# Tuning a nanobody against an MpsC domain

The starting design was a nanobody that lay along a strand of its target, the Na+-translocating membrane potential-generating system MpsC domain-containing protein from Epulopiscium sp. Nele67-Bin004. All structures and binding effects here were computed, and none was tested experimentally.

Target, possibly one domain of the protein: MKRNIKKVSKIVNELTMFLLEHQSTNIKVGVRNFDDKVVITAVAEDIEKMDIAVTNLKKSLSYPRTREIEEYCWELTGESETESGLAIVGSMVDEATIDYDETQLYVQLTRLIKK

Starting nanobody: DVQLVESGGGLVQAGGSLRVSCAASGRTSGSRAMGWFRQAPGKEREFVAAIDRSGDSTYYADSVKGRFTISRDSAKNTVYLQMNSLKPEDTAVYYCAAGALIIRNGIITLNPGGYWGQGTQVTVSS

Co-folded model of the target and the binder:
């Protein structure tokens, strides 16, 4: 099934859109596939209103991932070509790391793959 | 790099209060989440509390919730842990840490990434 590929692509898209909406001047995104997980990293420079951006990330990413909520969110907006926002990202990841300073935001998202 | 110096530890009777402080210095000292861990003899270091960069959000381990308060003075680059209603079980070396926020299962904690102070001893007598 290719749904996991679409979900990883959606995570990258929504995260990138979020960072661009915060006027970042330089975004580097990496995707690393492992047998048991996908790790997505983003480093963004010159984030406008950093404290607001971090607050929104924390809110969207603070929910436990459950199969029921993940599939519900996917059914609502997962295949939409329009913006779905950070909530769908939060429903598809198991762990997030957020580190930032005055000029740079680092986000790492981990999506576990159940065998 | 960040340098972290704890102070304010000491001996206090059960039911008493104590405030520990962590002064941060270095290039990025004012721009990180900070917090406290503690390690009792023979036990693993455990998370106590964290505060985000702005000071607006705080996070606590269940064992200290309601008794401990973390706060931040950004002008002094200093983080405080006010410990009230102290119990003998709170006896530990308290370590200041700076690092990234980790969100897992809806719980936010701190990943220090190697930025620790040298610790300050808090001893709570019966």

Numbering runs sequentially along each chain, with no antibody scheme. The nanobody's CDR3 paired backbone to backbone with target A96 and I98, while CDR2 reached target Y100 and the helical residue K58. Salt bridges joined binder R32, D52 and R104 to target D99, K58 and E95, respectively. Each variant was built on the current lead, the best design up to then.

## CDR1 and CDR2 beside the acidic strand

Mutating R to F at position 32 in CDR1 gave a variant predicted to bind less well than the starting design. The salt bridge to target D99 disappeared, and phenylalanine found no lasting contact. A nonpolar ring probably had little to offer that carboxylate.

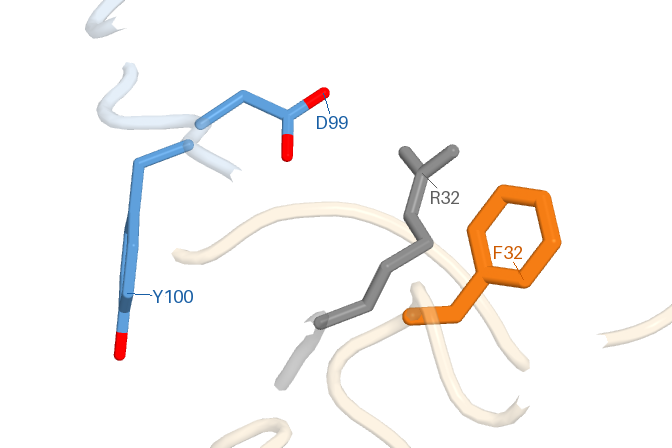
R to F at position 32 near target D99 and Y100, with the old side chain gray, the new one orange and target residues blue. Here and below, any dashes link polar atoms that lie close in one sampled model; some don't hold up in repeat predictions, and the text doesn't count them.

Changing R to Y at position 53 in CDR2 was a predicted improvement, and this variant became the current lead. Arginine had rested against target Y100 and made a backbone hydrogen bond to it. Tyrosine lay across target Y100, D101 and E102 and hydrogen-bonded to E102, while binder R32 gained a salt bridge to D101. A broad ring with a polar tip seemed to suit this acidic loop.

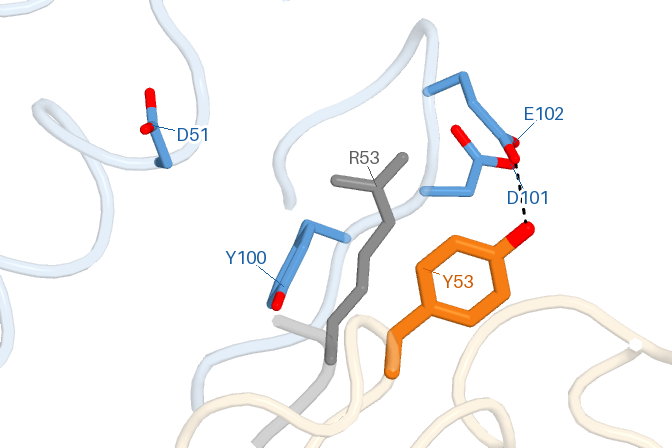
R to Y at position 53, with target Y100, D101 and E102.

## Around the target's K58

The variant with S to A at position 57 in CDR2 was computed to be a much weaker binder than the current lead. Serine had hydrogen-bonded to target K58, which alanine only grazed. The missing hydroxyl was the likely cause, though contacts from binder R32 and Y53 also slipped.

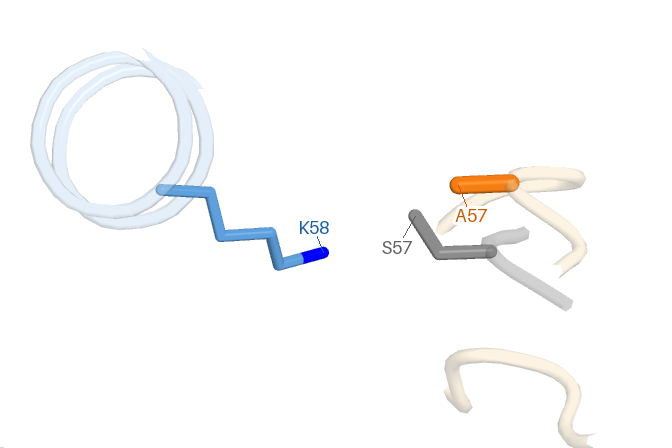
S to A at position 57, beside target K58.

With D to S at position 52, also in CDR2, predicted binding fell far below the current lead's. Aspartate had formed a salt bridge with target K58 and a hydrogen bond with target Y100. Serine, shorter and uncharged, could not be placed with confidence, so the lost charge pairing was only a plausible explanation.

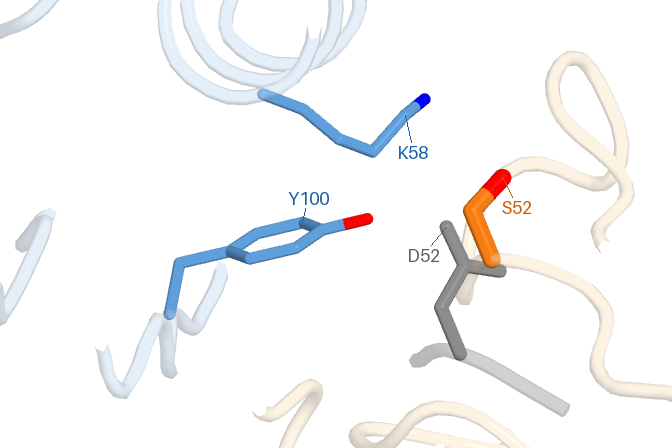
D to S at position 52, with target K58 and Y100.

For L to W at position 101 in CDR3, the modeled verdict was sharply weakened binding. Tryptophan kept leucine's backbone hydrogen bond to target I98 and added contact with target K58, but binder R32 lost its hold on target D101. The large ring may have shifted the neighboring loops.

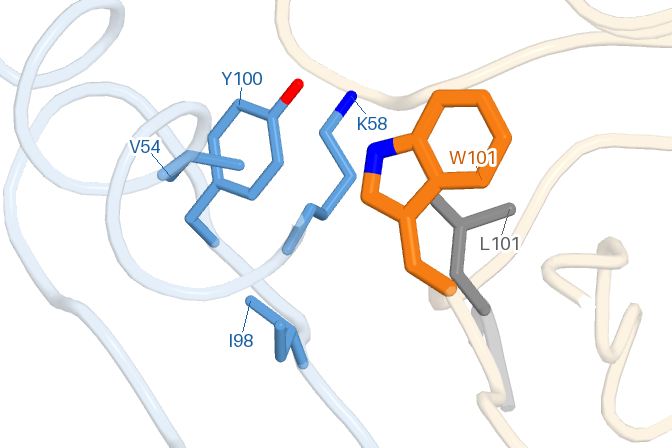
L to W at position 101, among target V54, K58, I98 and Y100.

## CDR1 on the strand surface

Swapping S to M at position 29 produced a variant expected to outperform the current lead, and it was carried forward. Serine had merely brushed target D99 and Q104, whereas methionine settled against target V43 and Y106. Its longer, flexible side chain apparently reached nonpolar surface that serine could not.

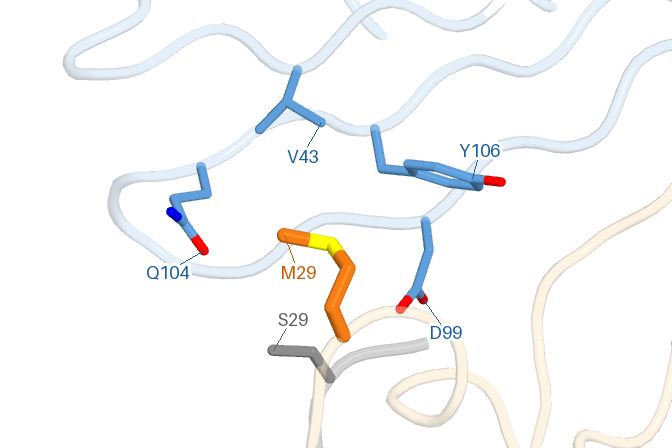
S to M at position 29, with target V43, D99, Q104 and Y106.

Next door, G to Y at position 30 was a predicted setback. Glycine had made a backbone hydrogen bond to target D99. Tyrosine gave that up and leaned on target Y106, while binder M29 lost its own contact there, suggesting that the two competed for one patch.

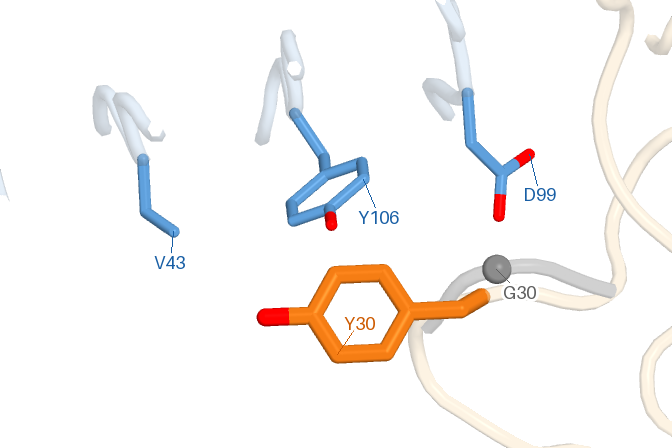
G to Y at position 30, near target V43, D99 and Y106.

## Where CDR3 pairs with the strand

The variant carrying L to N at position 101 was modeled as a far weaker binder than the current lead. The backbone bond to target I98 survived, and asparagine hydrogen-bonded to target K58, but binder S57 lost its bond to that lysine. The new polar contact seemed to replace an existing one.

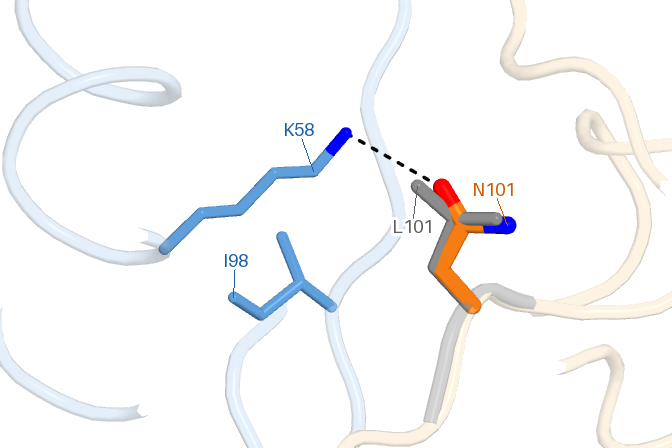
L to N at position 101, with target K58 and I98.

With L to Y at position 101, expected binding was much poorer than for the current lead. Tyrosine kept the bond to target I98 and pressed against target K58, while binder G30 and S31 lost their backbone bonds to target D99. As with tryptophan, extra bulk may have unsettled CDR1.

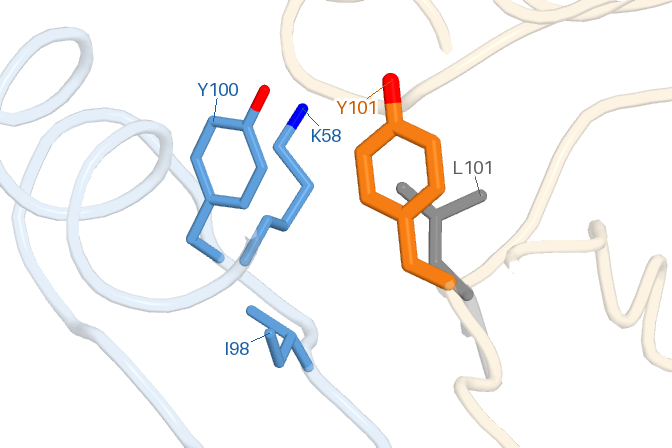
L to Y at position 101, with target K58, I98 and Y100.

Mutating H in place of isoleucine, I to H at position 102, left predicted binding about unchanged, so the current lead stayed. Isoleucine had only skimmed target E95, A96 and T97. Histidine rested on E95 and hydrogen-bonded to T97, perhaps gaining no more than it paid to shed water.

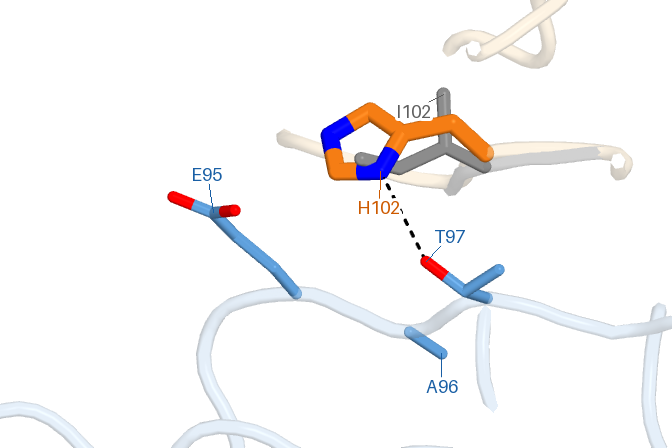
I to H at position 102, along target E95, A96 and T97.

The variant with L to R at position 101 was predicted to fall far short of the current lead. Leucine's backbone had bonded to target I98, but arginine's placement was too uncertain to interpret. Across all the substitutions here, leucine's moderate size and nonpolar character appeared to fit best.

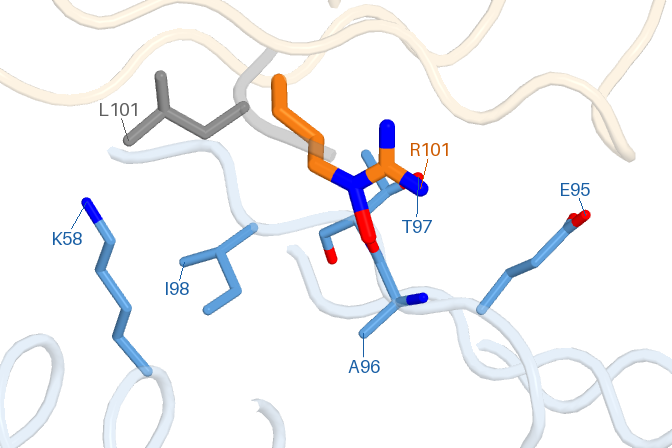
L to R at position 101, near target K58 and E95 through I98.

## CDR1 at the target's D99

Changing R to H at position 32 was a computed improvement and gave the new current lead. Arginine's salt bridges to target D99 and D101 went, but histidine hydrogen-bonded to D99, kept the backbone bond and nestled against target Y100 and D101. Binder M29 also gained contact with D99 and Y100. Given the phenylalanine result on an earlier lead, hydrogen bonding probably mattered more here than charge or a ring alone.

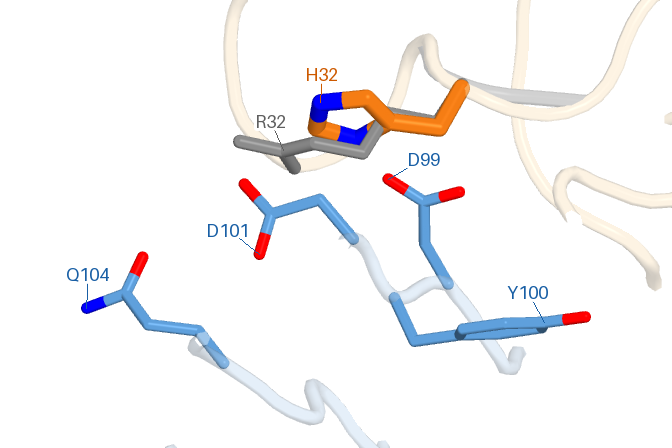
R to H at position 32, with target D99, Y100, D101 and Q104.

## Outer CDR3 and the target's acidic loop

The variant with I to R at position 107 in CDR3 was predicted to bind about as well as the current lead and was not kept. Neither residue made steady contact with the target, which likely explained the tolerance.

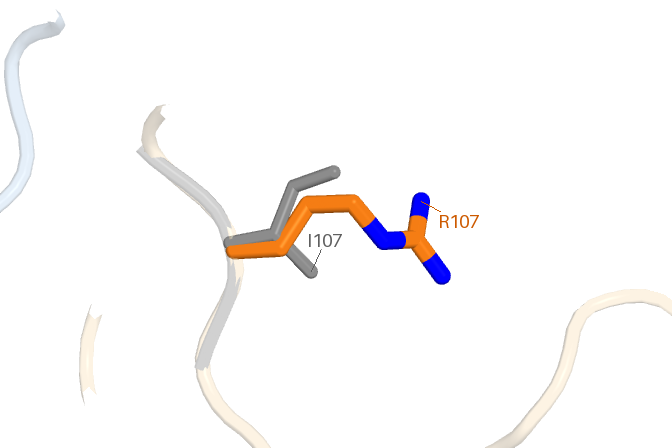
I to R at position 107, with no target residue close enough to draw.

With Y to P at position 53, modeled binding was far weaker than for the current lead. Proline still touched target Y100 but lost tyrosine's contacts with D101 and E102, and binder M29 lost several of its own. Proline lacked the reach and may also have distorted CDR2.

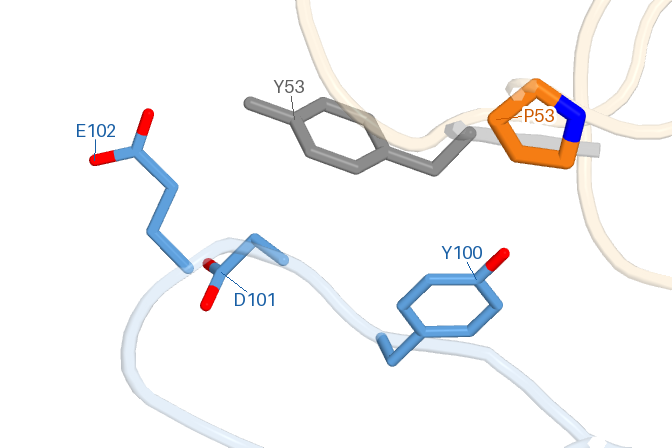
Y to P at position 53, with target Y100, D101 and E102.

For G to S at position 113 in CDR3, the prediction was greatly weakened binding. Neither residue held a target contact, though distant binder M29 lost touch with target D99, Y100 and Y106. Direct contacts did not explain this; glycine may have allowed a loop shape that serine disfavored.

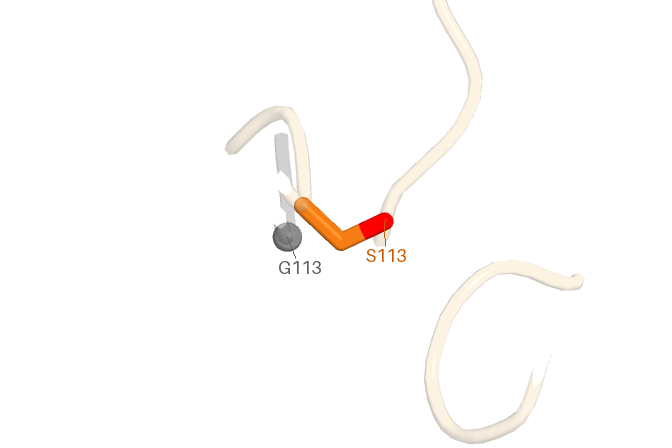
G to S at position 113, with no target residue close enough to draw.

## What this target wants

The best design carried S to M at position 29, R to H at position 32 and R to Y at position 53. It was predicted to bind far better than the start, with a confidently modeled interface.

Final nanobody: DVQLVESGGGLVQAGGSLRVSCAASGRTMGSHAMGWFRQAPGKEREFVAAIDYSGDSTYYADSVKGRFTISRDSAKNTVYLQMNSLKPEDTAVYYCAAGALIIRNGIITLNPGGYWGQGTQVTVSS

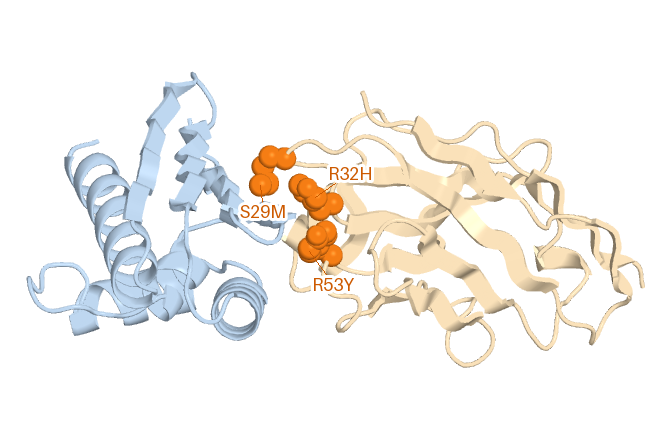
The final complex, with the target pale blue, the binder pale orange and side chains that differ from the start as orange spheres.

The predictions favored a binder that gripped the target's strand through backbone hydrogen bonds, from binder L101 and I103 to target I98 and A96, and from binder positions 30 through 33 to target D99. Around that grip, they favored a long nonpolar side chain at 29, a hydrogen-bonding ring at 32 and a polar-tipped aromatic at 53 reaching target E102. Target K58 was best served by a carboxylate at binder position 52 and a hydroxyl at 57.

The predictions argued against larger or polar replacements for binder L101, phenylalanine at 32, proline at 53 and the tested substitutions of G30 and G113. Positions 102 and 107 each tolerated a change without predicted gain.